Scientist: A tyrosine on a loop of the target, a thioredoxin family protein from a Chitinophagaceae bacterium, lies against the third helix of this 74-residue minibinder.

The target is: MKRNIIILSVLIILSSCSNTPFKNLSKVKYTTTRDEGHEGNSKIAIGIINRSVLENDTAFHWLNENYKFAKPDDANAVNAFEEKKDKFQVLIFGGTWCEDTKNLLPLFYKLADKSNYSEKNILLVAVDRTKVAVKDLHKKYNLQLLPTFIVLRNGIEVGRVVEYGKTGAIDKELGEIVSKIE

The starting design is: MDILKELIKLFDSDISPDELREIFIKMWKELKKKYGDDDDDDDDDEMRRLFRKVFRLYYRHQFKKQKQKEKEKK

In silico complex, binder last:
């Protein structure tokens, strides 16, 4: 009886670990190219990046600069992200060359910070203007526009916000998606 | 011309995205009332495209405004 309980408990633990969809993609692995037609420290990142990559390269100065202005002030969104923070992951497609990504990614990171949402649950996929992503992720998720924020629960998409969303308040829209997670 | 001046005024006013959305929707409804026909399918796509352009300009303006304020503090 006690041996069967232990074996069942181990199987439950292992099954829970298999529900982490980013395990094989969480390692930073990317290349950069020069952004043709732009001068200075212009760079296009391609691959799996994280916030630290963007914060520590002057070519991506827009992240820290725009973070100062970001106002994800929707209290419902902050509360939803904080309450549900261990139940979902966010897959983000973005372009370091893309003005809309430069506008919206800093706002997302500030929402995450206000909500104590862990970076371990964020997968940021950087693409160039072809929008082809590593491991064909652009086909898997039917990527059309940048940035695209996809909320995942146990590897299953439960909602997304594309560019400025339907309302212009992407924090509010992401919060509504997250609030519905059981 | 006057529309552009009104947008710049809004963007200078520290308007939030939610407030801008409310104004955009009111303006869109007035345009539909004034010039409208009942072809609803094309209107949804056109509204979304214009919406994205307005919000892109809004954020571009906010960043310019803050960069200018930071230069003036030097």
């Amino acid at each position: 009886m006690k041996r069967n309980i232990i074996i069942l408990s181990v199987l439950i633990i292992l099954s829970s670990c298999s529900n982490t969809p980013f395990k094989n993609l969480s390692k930073v692995k990317y290349t950069t190219t020069r952004d043709e037609g732009h001068e200075g420290n212009s760079k296009i990142a391609i691959g799996i990046i994280n916030r630290s990559v963007l914060e520590n390269d002057t070519a991506f100065h827009w992240l820290n600069e725009n973070y100062k202005f970001a106002k994800p002030d929707d209290a419902n969104a902050v509360n939803a992200f904080e309450e549900k923070k261990d139940k979902f992951q966010v897959l983000i497609f973005g372009g370091t060359w893309c003005e809309d990504t430069k506008n919206l990614l800093p706002l997302f990171y500030k929402l995450a910070d206000k909500s104590n949402y862990s970076e371990k649950n964020i997968l940021l996929v950087a693409v160039d203007r072809t929008k082809v992503a590593v491991k064909d992720l652009h086909k898997k998720y039917n990527l059309q526009l940048l940035p695209t924020f996809i909320v995942l629960r146990n590897g299953i998409e439960v909602g997304r916000v594309v560019e400025y969303g339907k309302t212009g308040a992407i924090d509010k829209e992401l919060g509504e998606i997250v609030s519905k997670i059981e | 011309m006057d529309i552009l001046k009104e947008l710049i005024k809004l963007f200078d006013s520290d308007i939030s995205p939610d407030e801008l959305r409310e104004i955009f929707i009111k303006m869109w409804k007035e345009l539909k009332k004034k010039y409208g026909d009942d072809d609803d399918d094309d209107d949804d796509d056109e509204m979304r495209r214009l919406f994205r352009k307005v919000f892109r300009l809004y954020y571009r303006h906010q960043f310019k405004k803050q960069k200018q304020k930071e230069k003036e503090k030097k």

What surrounds that tyrosine?

Colleague: All structures and outcomes here are computed predictions, not measurements. The tyrosine, Y164, belongs to a target loop that includes E163, T167 and G168. The binder also reaches the target's acidic E99 and D100, aromatic F69 and basic K172.

Scientist: The binder's R48, on helix 3, has no lasting contact with the target. Is predicted binding worse or better with R48Q?

Colleague: Better, so this becomes the working design. Q48 only grazes the target's G165, but the binder's Y59 gains a hydrogen bond to the backbone of G168. Removing a long, charged side chain may let the helix settle against the loop.

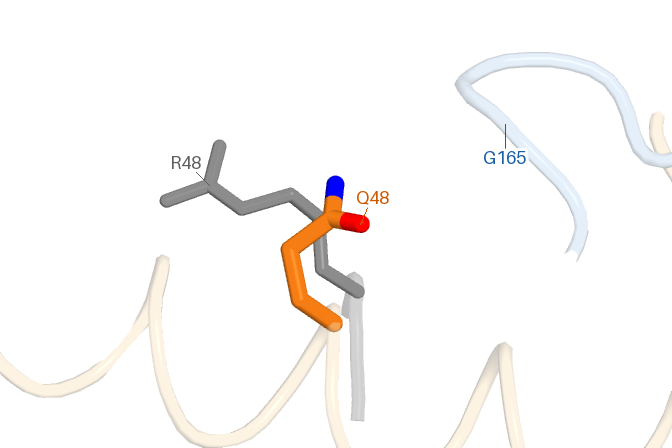
R48Q beside the target's G165, with the old side chain gray, the new one orange and target residues blue. Throughout, dashed lines are the polar contacts of just the one model drawn; the discussion ignores those that don't recur across predictions.

Scientist: On helix 2, the binder's D18 forms a salt bridge with the target's K172. Does D18N impair predicted binding?

Colleague: Yes, it does, and D18 stays. N18 makes no persistent contact. Asparagine is about the size of aspartate but neutral, so the charge probably matters.

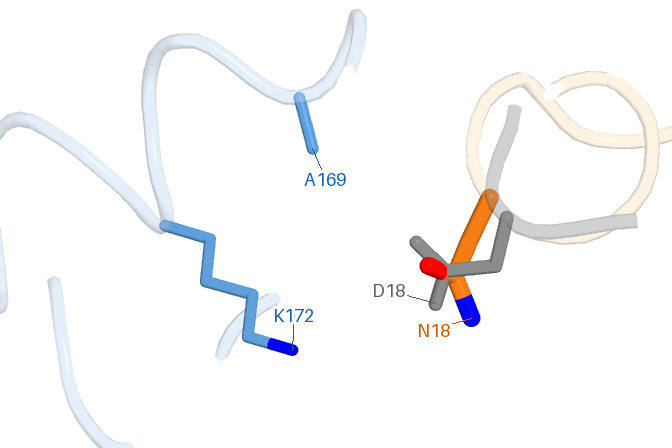
D18N with the target's A169 and K172.

Scientist: The binder's F55, on helix 3, rests against the target's Y164 and G168. I need predicted binding at least as good as the working design's. Does F55M clear that bar?

Colleague: Yes, it roughly matches it, though without a gain it isn't adopted. Methionine covers the same residues, suggesting that a flexible hydrophobic chain can stand in for the ring. The binder's Y59 picks up L104, while its F51 loses K166.

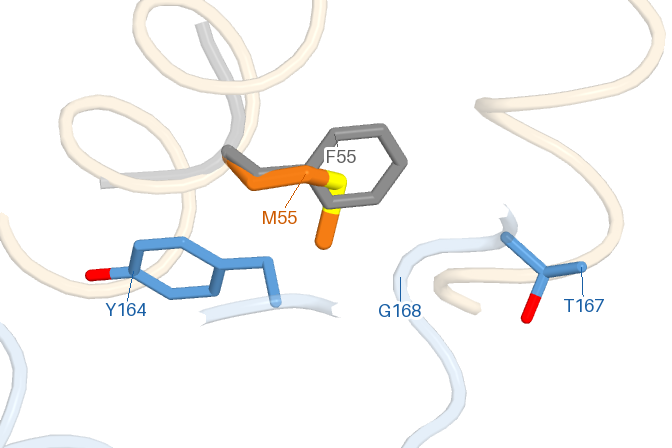
F55M with the target's Y164, T167 and G168.

Scientist: The binder's R21, on helix 2, lies against the target's T167. Good or bad for predicted binding: R21L?

Colleague: Bad, so it is dropped. L21 loses T167 and the binder shifts. Its R56 gains a salt bridge to E163 and its Y59 engages T167, but the bridge from D18 to K172 breaks and F51 leaves K166 and T167. Leucine may be a poor partner for this polar part of the loop.

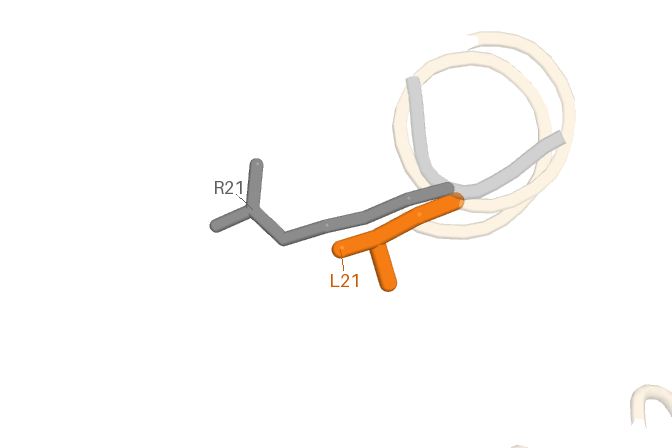
R21L, with the old binder laid onto the new pose.

Scientist: Near the far end of helix 3, the binder's Q66 touches the target's F69. Is the target expected to be bound less tightly after Q66K?

Colleague: Yes, much less tightly, and Q66 stays. Lysine still touches F69, so the contacts don't explain the drop. Repulsion from the target's nearby K71 is one possibility.

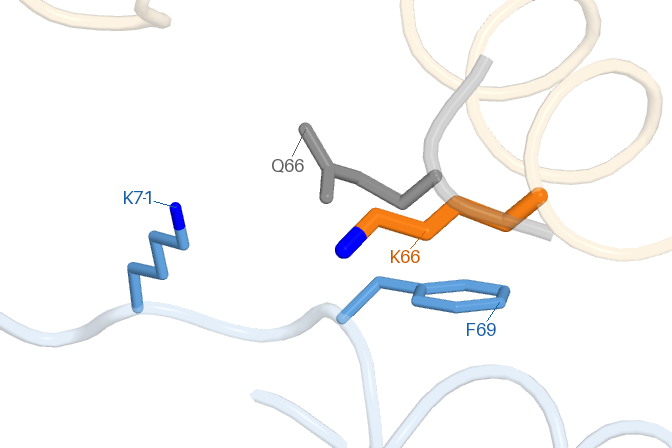
Q66K with the target's F69 and K71.

Scientist: Back to the binder's R21, against T167. Is predicted binding worse or better with R21P?

Colleague: Worse, so the working design is unchanged. P21 loses T167, and the binder shifts with the same gains and losses as with leucine. Proline can distort a helix, but the shared pattern points more toward the missing T167 contact.

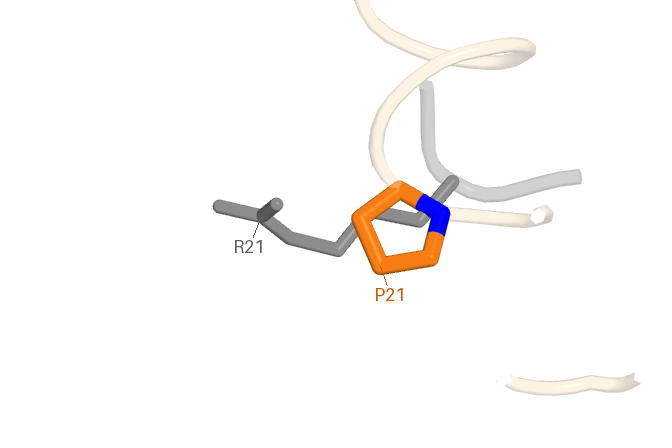
R21P, with the old binder laid onto the new pose.

Scientist: The binder's F63, on helix 3, sits against the target's N66, F69 and N103. Does F63A impair modelled binding?

Colleague: Yes, binding is impaired, and F63 stays. Alanine loses N103 and only brushes N66 and F69. The binder's Y59 and Q62 now touch F69, but a methyl group may leave too much space unfilled.

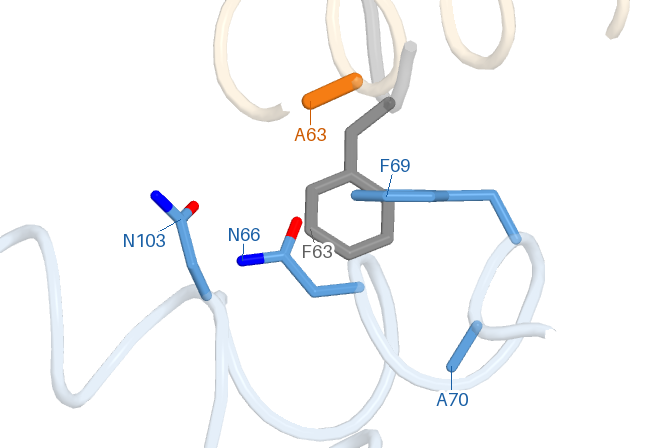
F63A with the target's N66, F69, A70 and N103.

Scientist: Now R21N, again replacing the binder arginine that touches T167. Is this variant predicted to at least equal the working design?

Colleague: Yes, and to surpass it, so R21N joins R48Q. Unlike leucine and proline, asparagine keeps the T167 contact. The binder's F51 also gains G165, and its Y59 gains L104. The position seems to suit a polar side chain that stays against the threonine, with no need for charge.

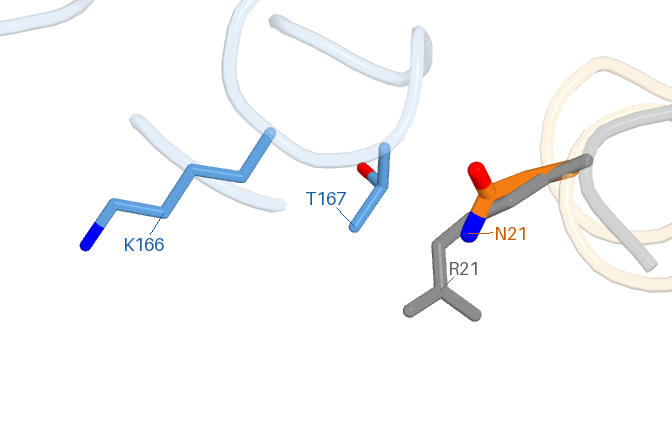
R21N with the target's K166 and T167.

Scientist: And Q66L, where the binder's glutamine meets the target's F69: good or bad for predicted binding?

Colleague: Neither, so Q66 remains. Leucine also lies against F69. Since both neutral side chains serve, lysine's charge looks like the likelier cause of its penalty.

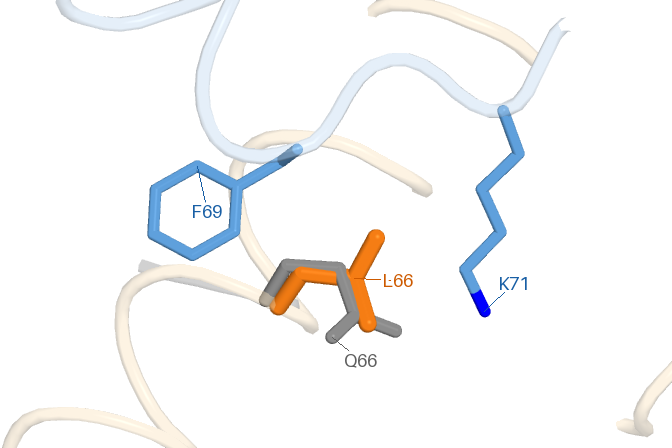
Q66L with the target's F69 and K71.

Scientist: The binder's R56, midway along helix 3, touches the target's E99 and Y164 and forms a salt bridge with D100. Will R56H loosen predicted binding?

Colleague: Yes, greatly, so R56 stays. Histidine hydrogen-bonds to D100 and E163 and touches Y164, but the binder shifts. Its R60 now pairs with D100 and its Y59 rests on T167 and G168, while on helix 2, P17, D18 and N21 lose A169, K172 and T167, respectively. Shorter and mostly neutral, histidine probably cannot reach its partners from the original placement.

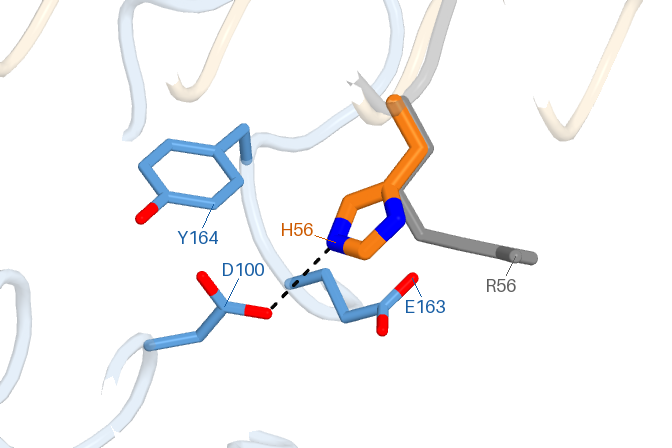
R56H with the target's D100, E163 and Y164, the old binder laid onto the new pose.

Scientist: A turn earlier, the binder's R52 lies along the target's E163 and forms a salt bridge with it. Is predicted binding worse or better with R52A?

Colleague: Far worse, and it is set aside. A52 holds no contact, and the binder takes a different pose. That charge pair likely helps fix where the helix sits.

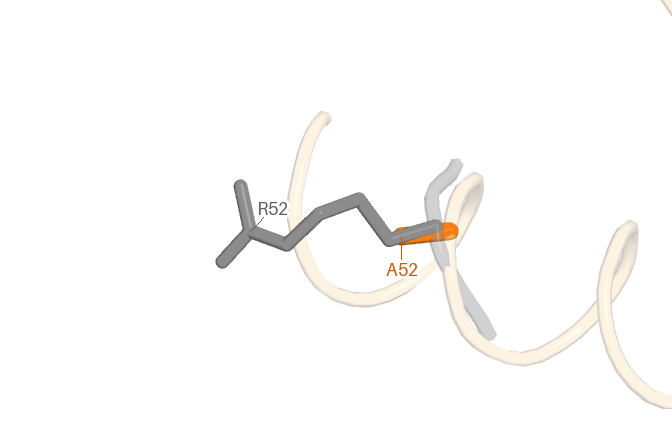
R52A, with the old binder laid onto the new pose.

Scientist: Next to it, the binder's F51 spreads across the target's Y164, G165, K166 and T167. Does F51A impair predicted binding?

Colleague: No, it is left about intact, though the working design keeps F51. Alanine gives up those contacts, while the binder's F55 gains T167 and may compensate. A residue can touch much of the site and still be dispensable.

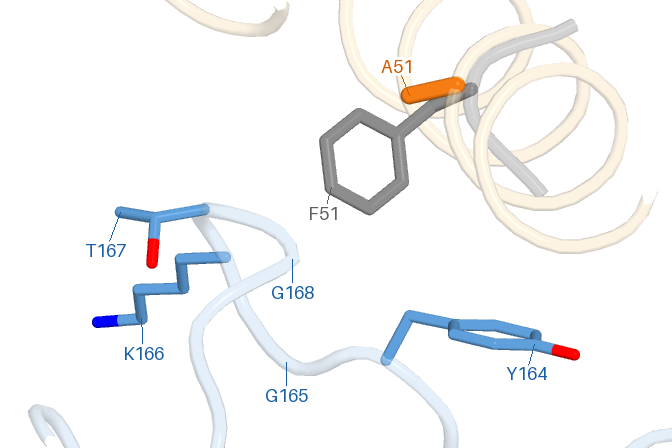
F51A with the target's loop from Y164 to G168.

Scientist: Take the binder's F63 again, against N66, F69 and N103. Does F63V meet the working design's predicted standard?

Colleague: Yes, it about matches it, and F63 is retained. Valine only skims N66 and F69, as alanine did, and the backbone of the binder's R56 gains a hydrogen bond to N103. Valine's extra bulk may help, but this variant also carries R21N, so the comparison with alanine is imperfect.

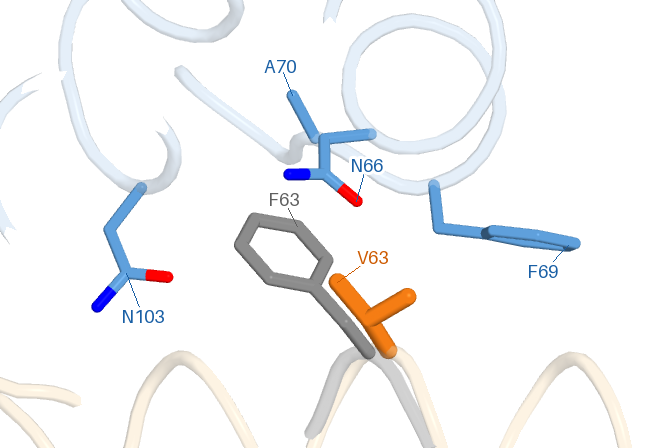
F63V with the target's N66, F69, A70 and N103.

Scientist: Good or bad for predicted binding: R52N, replacing the binder's salt-bridge partner for E163?

Colleague: Very bad, so R52 stays. As with alanine, the contact disappears and the pose changes. Polarity alone seems insufficient without arginine's reach and positive charge.

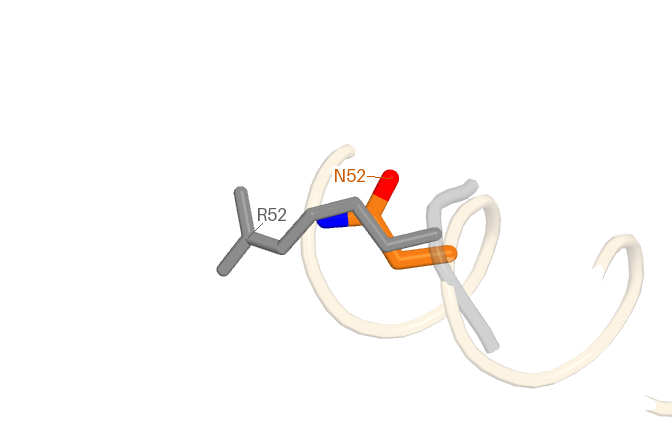
R52N, with the old binder laid onto the new pose.

Scientist: The binder's F55 still rests on Y164 and G168. With R21N now present, is the target expected to be bound less tightly after F55M?

Colleague: No, more tightly, and the replacement is kept. M55 touches the same residues, and the binder's D18 gains contact with A169. The earlier, neutral result came without R21N, so the benefit may depend on how N21 seats helix 2, though the contacts don't establish that.

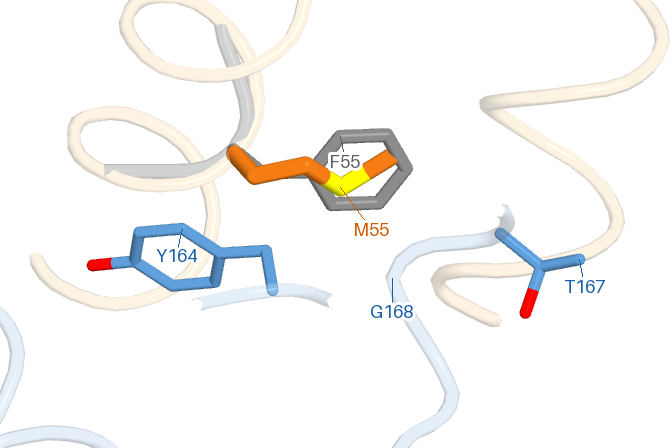
F55M in the design carrying R21N, with the target's Y164, T167 and G168.

Scientist: Which design comes out best overall?

Colleague: The one carrying R21N, R48Q and F55M. Its predicted binding is far better than the starting design's, and its interface is modelled with confidence.

Its sequence is: MDILKELIKLFDSDISPDELNEIFIKMWKELKKKYGDDDDDDDDDEMQRLFRKVMRLYYRHQFKKQKQKEKEKK

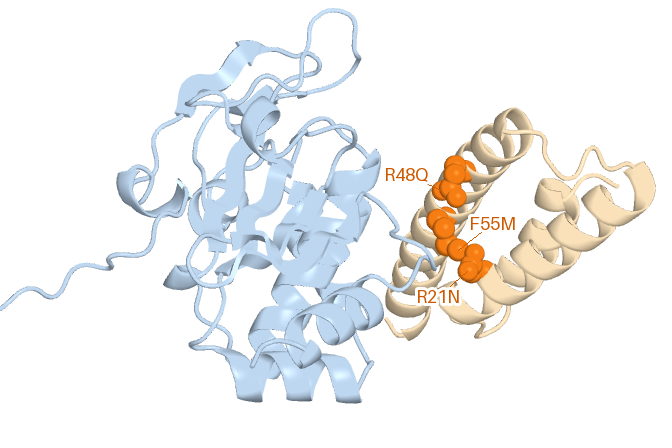
The final complex, with the target pale blue, the binder pale orange and the side chains that differ from the start as orange spheres.

Scientist: So what does this target want from a binder?

Colleague: The predictions favor long, positive side chains facing its acidic residues, R52 for E163 and R56 for D100, and a negative D18 opposite K172. Along the target's loop, they favor a small polar residue at binder position 21, glutamine over arginine at 48 and, with N21 present, methionine at 55. The binder's Y59 sits centrally against N103, L104, L107, Y164 and G168, though no variant tests it.

Binder position 51 tolerates alanine, 63 accepts phenylalanine or valine, and 66 takes glutamine or leucine. The predictions argue against shortening R52 or R56, neutralizing D18, leucine or proline at 21, alanine at 63 and lysine at 66.